A glutamate near the end of the target's last helix stands out at this site, offering a negative charge beside a patch of tyrosine and isoleucine. The target is a DUF559 domain-containing protein from Bacteroidota, possibly a single domain of it, and the binder is a nanobody.

Target sequence: MNEEQKDPETEKPGYITANPKSYGFIKQMRDHLKDNPTEAEKVLWKYLRRKQTGYKVRRQHIIDDFITDFVCLSKKLVIEIDGKIHLQQKEYDRLRTARLNELGYQVIRFTNEEVLAKPDRIKAKIKEYLDEIEDN

Starting nanobody: QVQLVESGGGLVQAEGSLRLSCLVSGDLFNSFFLGWYRQAPGKQREFVARIFQNGSINYADSVRGRFTISKDNSKKTLYLQMGSLQPEDTAVYYCRLFATDTYWGQGTQVTVSS

The predicted pose of the binder on its target:
Amino acid sequence: MNEEQKDPETEKPGYITANPKSYGFIKQMRDHLKDNPTEAEKVLWKYLRRKQTGYKVRRQHIIDDFITDFVCLSKKLVIEIDGKIHLQQKEYDRLRTARLNELGYQVIRFTNEEVLAKPDRIKAKIKEYLDEIEDN
Amino acid sequence: QVQLVESGGGLVQAEGSLRLSCLVSGDLFNSFFLGWYRQAPGKQREFVARIFQNGSINYADSVRGRFTISKDNSKKTLYLQMGSLQPEDTAVYYCRLFATDTYWGQGTQVTVSS
Repeated sequence: MNEEQKDPETEKPGYITANPKSYGFIKQMRDHLKDNPTEAEKVLWKYLRRKQTGYKVRRQHIIDDFITDFVCLSKKLVIEIDGKIHLQQKEYDRLRTARLNELGYQVIRFTNEEVLAKPDRIKAKIKEYLDEIEDN
Repeated sequence: QVQLVESGGGLVQAEGSLRLSCLVSGDLFNSFFLGWYRQAPGKQREFVARIFQNGSINYADSVRGRFTISKDNSKKTLYLQMGSLQPEDTAVYYCRLFATDTYWGQGTQVTVSS
């Protein structure tokens, strides 16, 4: 069997999870966010990168029309840090979560303050969430 | 401030049915997951069922096909419909809310007689 022609793992998850009609524009915005992380995003990434939770976590990953702060694709867990205008828009957060839920993702959120104060504990909590999600 | 209050336990004969309820006070009802656990005398607390934020559900193998977990968002209530009950299902059943912290209810006794 030709492993690359017949192996679905050769398809990159990043562009598979995005809405193809809007991907080009959203990718440009995502690239900007990835190059310009908030302080909390920088701090948390140091604890999540390189599978430090035991799971691969990606940052600024596109799902549908959404740019997620962090995601573990294998567990379908989206991790978001609030502290942008999202804090003033509780309705937007509910709708965003509902749409991601329809796509099969769980969503957890932390405040900038929580992340900056005790990033070790936030990493440990994220691992706990990931461990609670059973594989098939 | 989150409180969980279970109800619906009681004595039932084998092959019978019960429905447990867990009323969740507070803002965390739609958190990461809600679940049911049980503990028989002298045994460790064990997982029974959970329902996640996205609606996915897990069951312990021992209850799969006999128990159904569900929730009613408007009533902030988690349910466990238990069918085909057997004496080995006898236990205290606990409601659990999992989020930033873990919250447990006080438990409700289910006793299945043969």

The glutamate is E132. Numbering runs sequentially along each chain, with no antibody scheme, and edited positions always belong to the binder. Every structure and effect here comes from computer prediction, with nothing measured. Each variant is compared with the working design, the best one so far.

What does R to L at position 50 do? This CDR2 arginine forms a salt bridge with the target's E132.

Prediction: The variant scores below the working design, and the model cannot place it with confidence. Leucine has no charge, so losing the salt bridge is the likely cost.

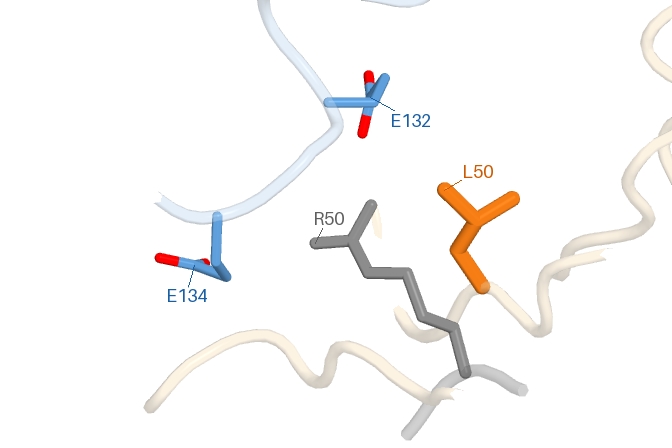
R to L at position 50 near target E132 and E134, with the old side chain gray, the new one orange and target residues blue. Here and below, any dashes link polar atoms that lie close in one sampled model; the description keeps to bonds found in a majority of the models.

How about A to L at position 99? The backbone of this CDR3 alanine hydrogen-bonds to the target's K125 and Y129.

Prediction: The edit is disfavored by the calculation, and no reliable binding geometry emerges. A backbone this close to the target may leave little room for a larger side chain.

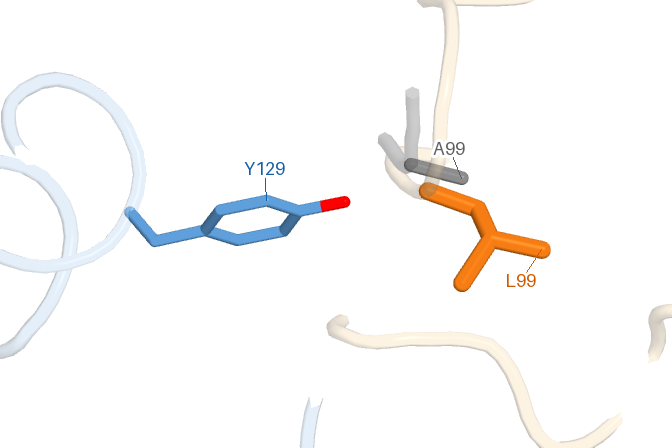
A to L at position 99, with target Y129.

Next door, what comes of F to H at position 98? The phenylalanine lies against E128, Y129 and E132 on the target helix.

Prediction: The score is about level, so F98 stays. Histidine still rests on E128 and Y129 and hydrogen-bonds to E132, while binder F32 loses touch with target L77 and binder A99 loses its bond to K125. These gains and losses may cancel.

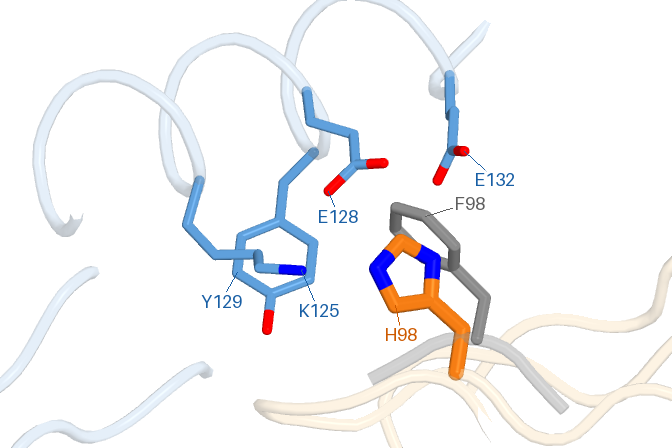
F to H at position 98, with target K125, E128, Y129 and E132.

What follows from R to N at position 50? The edit again replaces the salt-bridge partner of target E132.

Prediction: The predicted effect is negative, with the binder's placement uncertain. Asparagine can hydrogen-bond, but it is short and neutral, so polarity alone seems insufficient.

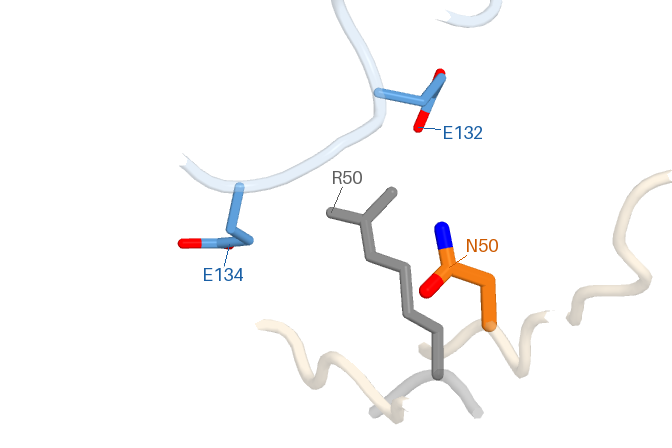
R to N at position 50, with target E132 and E134.

How does Q to F at position 53 fare? This CDR2 glutamine lies against the target's N101 and V107, hydrogen-bonding to N101 and to the V107 backbone. Its own backbone bonds to Q106.

Prediction: The edit is predicted to destabilize the complex, and the model settles on no convincing arrangement. A phenyl ring cannot replace the amide's hydrogen bonds and may be too bulky beside the target's strand.

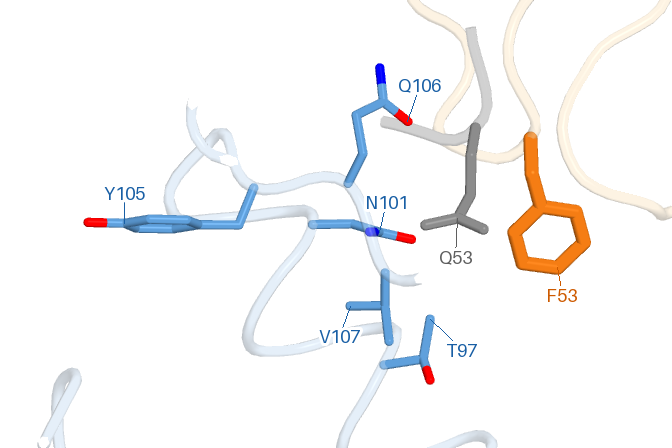
Q to F at position 53, with target T97, N101, Y105, Q106 and V107.

And R to T at position 50? Threonine takes the place of the arginine that pairs with target E132.

Prediction: This variant scores below the working design and has no dependable docked structure. Like leucine and asparagine, threonine probably lacks the charge and reach to engage the glutamate.

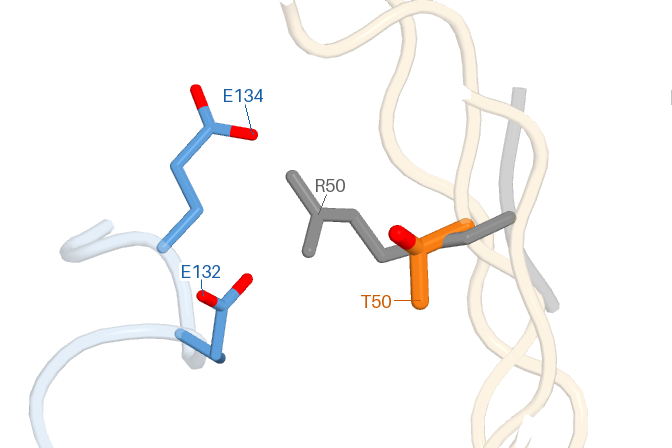
R to T at position 50, with target E132 and E134.

What happens with N to L at position 58? This CDR2 asparagine rests against E134, in the target's tail.

Prediction: The calculation is essentially indifferent, and N58 is kept. Leucine only grazes E134, which suggests that this contact contributes little.

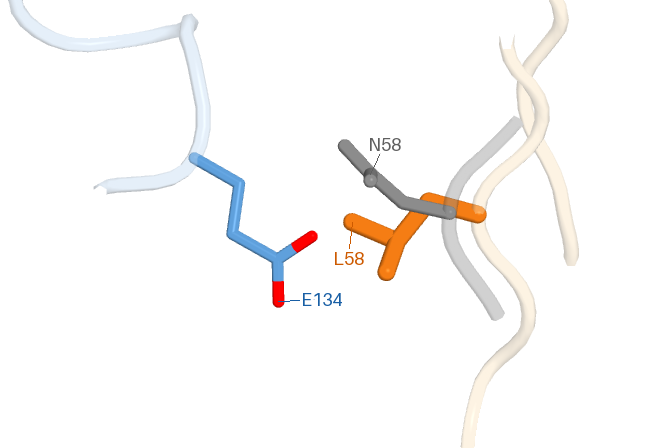
N to L at position 58, with target E134.

Where does F to N at position 52 lead? The CDR2 ring sits against the target's Q106 and I133.

Prediction: The predicted effect is negative, and the docking becomes uncertain. A small polar amide probably cannot cover the nonpolar I133 as the ring does.

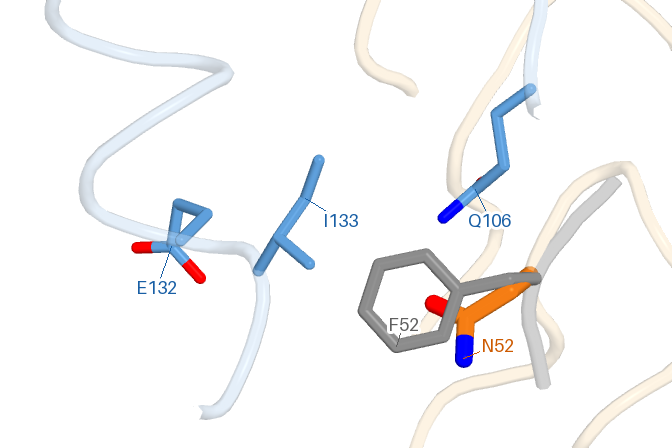
F to N at position 52, with target Q106, E132 and I133.

What about A to V at position 99? The alanine's contacts are its backbone hydrogen bonds to target K125 and Y129.

Prediction: Valine is disfavored, again without a trustworthy placement. With leucine, this points to a tight spot where even modest extra bulk may disturb the backbone bonds.

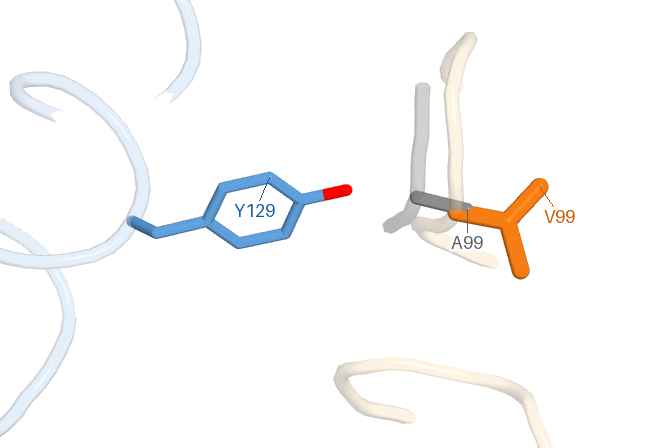
A to V at position 99, with target Y129.

What is the effect of T to Q at position 100? This CDR3 threonine also bonds through its backbone to target K125 and Y129.

Prediction: The variant scores above the working design and replaces it. Glutamine keeps the same backbone bonds, so the contacts at this stage do not explain the gain. Its longer polar side chain may simply suit the surroundings better.

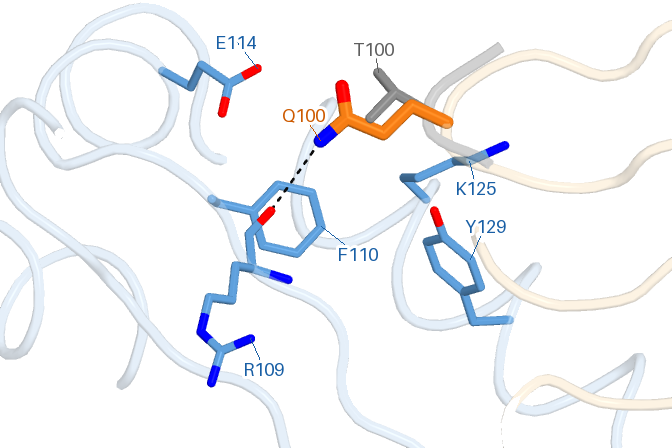
T to Q at position 100, with target R109, F110, E114, K125 and Y129.

With Q100 in place, what does R to K at position 50 bring? The arginine now has both a salt bridge to target E132 and a hydrogen bond to that residue's backbone.

Prediction: The edit is predicted to stabilize the complex and is carried forward. Lysine preserves both interactions. Set against the neutral replacements, this suggests that the position needs a long, positively charged side chain. The contacts do not reveal why lysine has the advantage over arginine.

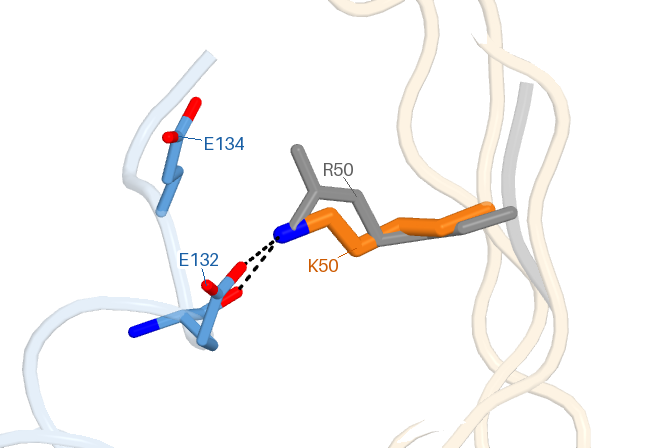
R to K at position 50, with target E132 and E134.

How does the complex respond to S to N at position 56? This CDR2 serine only brushes the target's Q106.

Prediction: The score hardly moves, and serine remains. Asparagine skims G104 and Q106, while binder A99 loses its backbone bond to Y129. Position 56 seems too peripheral for this swap to matter much.

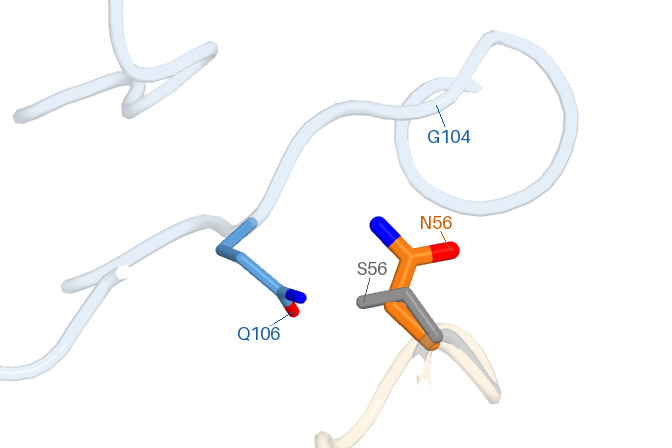
S to N at position 56, with target G104 and Q106.

What comes of D to P at position 101? This CDR3 aspartate makes only glancing contact with the target's K125.

Prediction: The variant scores far below the working design, and the model is unsure where it sits. So faint a contact is unlikely to account for that. Proline restricts the backbone and removes its NH, which may distort the loop that presents binder residues 98 to 100.

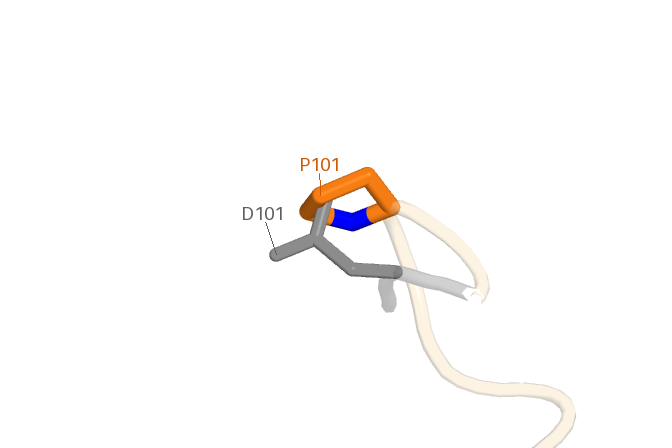
D to P at position 101, with no target residue near enough to draw.

Over in CDR1, what does F to L at position 32 do? The ring touches a largely nonpolar patch of the target: L77, Q106, I108, Y129 and I133.

Prediction: The predicted effect is large and positive, and L32 joins the working design. Leucine keeps Q106, Y129 and I133 but gives up L77 and I108, and binder F52 loses a contact with E132. Meanwhile, binder F29 and N30 come to rest on target R109, with N30 hydrogen-bonding to its backbone. The smaller side chain plausibly lets CDR1 settle against that strand.

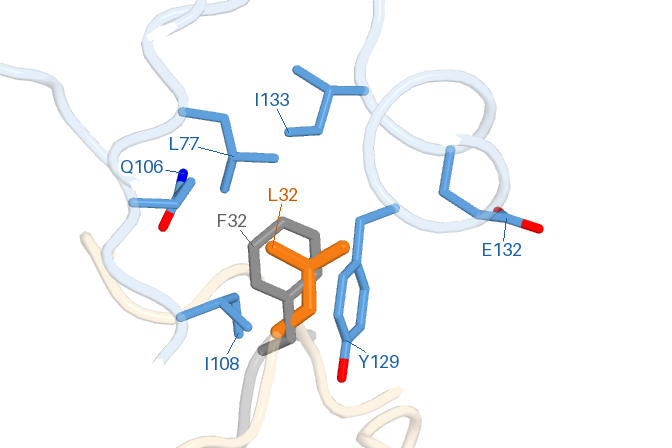
F to L at position 32, with target L77, Q106, I108, Y129, E132 and I133.

What about F to Y at position 52? The phenylalanine still lies on target Q106 and I133.

Prediction: The two score about the same, so F52 stays. Tyrosine retains the packing and adds hydrogen bonds to the backbone of E132 and E134. These may only repay the cost of taking its hydroxyl out of water.

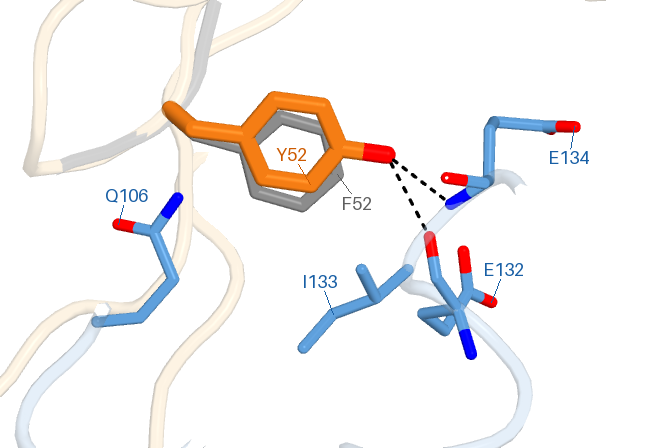
F to Y at position 52, with target Q106, E132, I133 and E134.

And F to W at position 52? The starting point is the same ring against target Q106 and I133.

Prediction: Tryptophan is strongly disfavored by the calculation. It touches Q106, E132 and I133, and binder N30 gains contact with I108. However, binder K50 loses its bond to the E132 backbone, F29 leaves R109, and N58 leaves E134. The double ring probably pushes the interface out of alignment, so a single aromatic ring looks like the best fit.

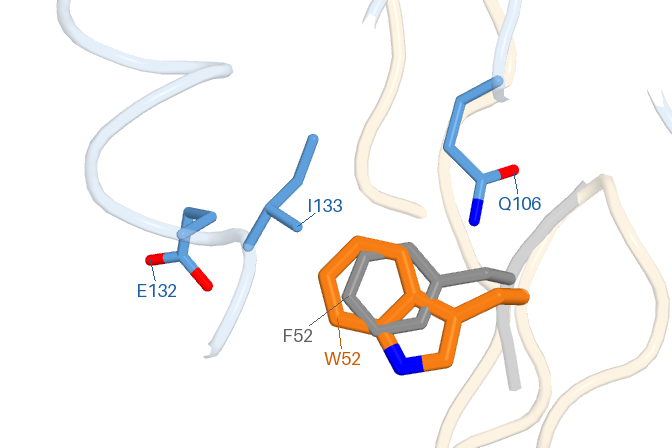
F to W at position 52, with target Q106, E132 and I133.

How does F to L at position 29 fare? This CDR1 phenylalanine lies against the target's R109.

Prediction: The variant scores below the working design, and F29 is retained. Leucine makes no lasting contact with the target. Binder N30 gains packing on I108 and a backbone bond to Y129, but Q100 loses contact with F110. A flat aromatic face probably suits the arginine better than a branched chain does.

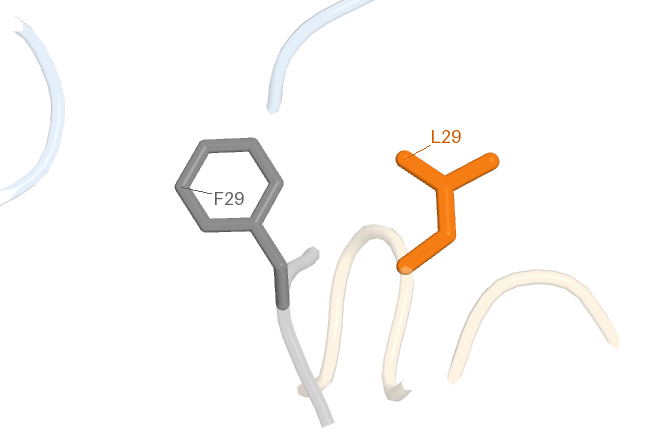
F to L at position 29, with the old binder laid onto the new pose and no target residue near enough to draw.

The best design overall combines T to Q at position 100, R to K at position 50 and F to L at position 32. It scores far above the start, with a confidently predicted interface. In this model, Q100 also rests on target F110 and hydrogen-bonds to E114, a possible clue to its benefit.

Final nanobody: QVQLVESGGGLVQAEGSLRLSCLVSGDLFNSLFLGWYRQAPGKQREFVAKIFQNGSINYADSVRGRFTISKDNSKKTLYLQMGSLQPEDTAVYYCRLFAQDTYWGQGTQVTVSS

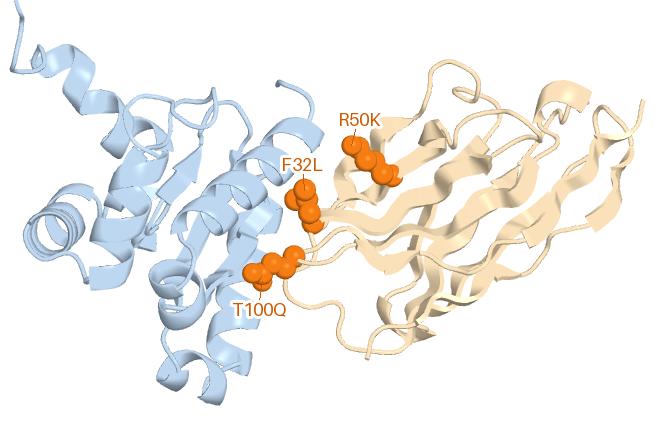
The whole final complex, with the target pale blue, the binder pale orange and the changed side chains as orange spheres.

For this target, the predictions favor a positive charge at binder position 50, preferably lysine, to meet E132. Around the target's Y129 and I133, they favor nonpolar side chains of measured size: leucine at 32 and phenylalanine or tyrosine at 52. Phenylalanine or histidine serves at 98, against the helix.

Along the target's strands, they favor an aromatic ring at 29 for R109 and glutamine at 53 for N101 and V107. Binder N30 and N54 add hydrogen bonds there and F33 rests on E132, though these positions are untested. In CDR3, a small alanine at 99 and glutamine at 100 supply backbone bonds to K125 and Y129. Positions 56 and 58 appear more forgiving.

The calculation argues against neutral residues at 50, asparagine or tryptophan at 52, phenylalanine at 53, leucine at 29, extra bulk at 99 and proline at 101.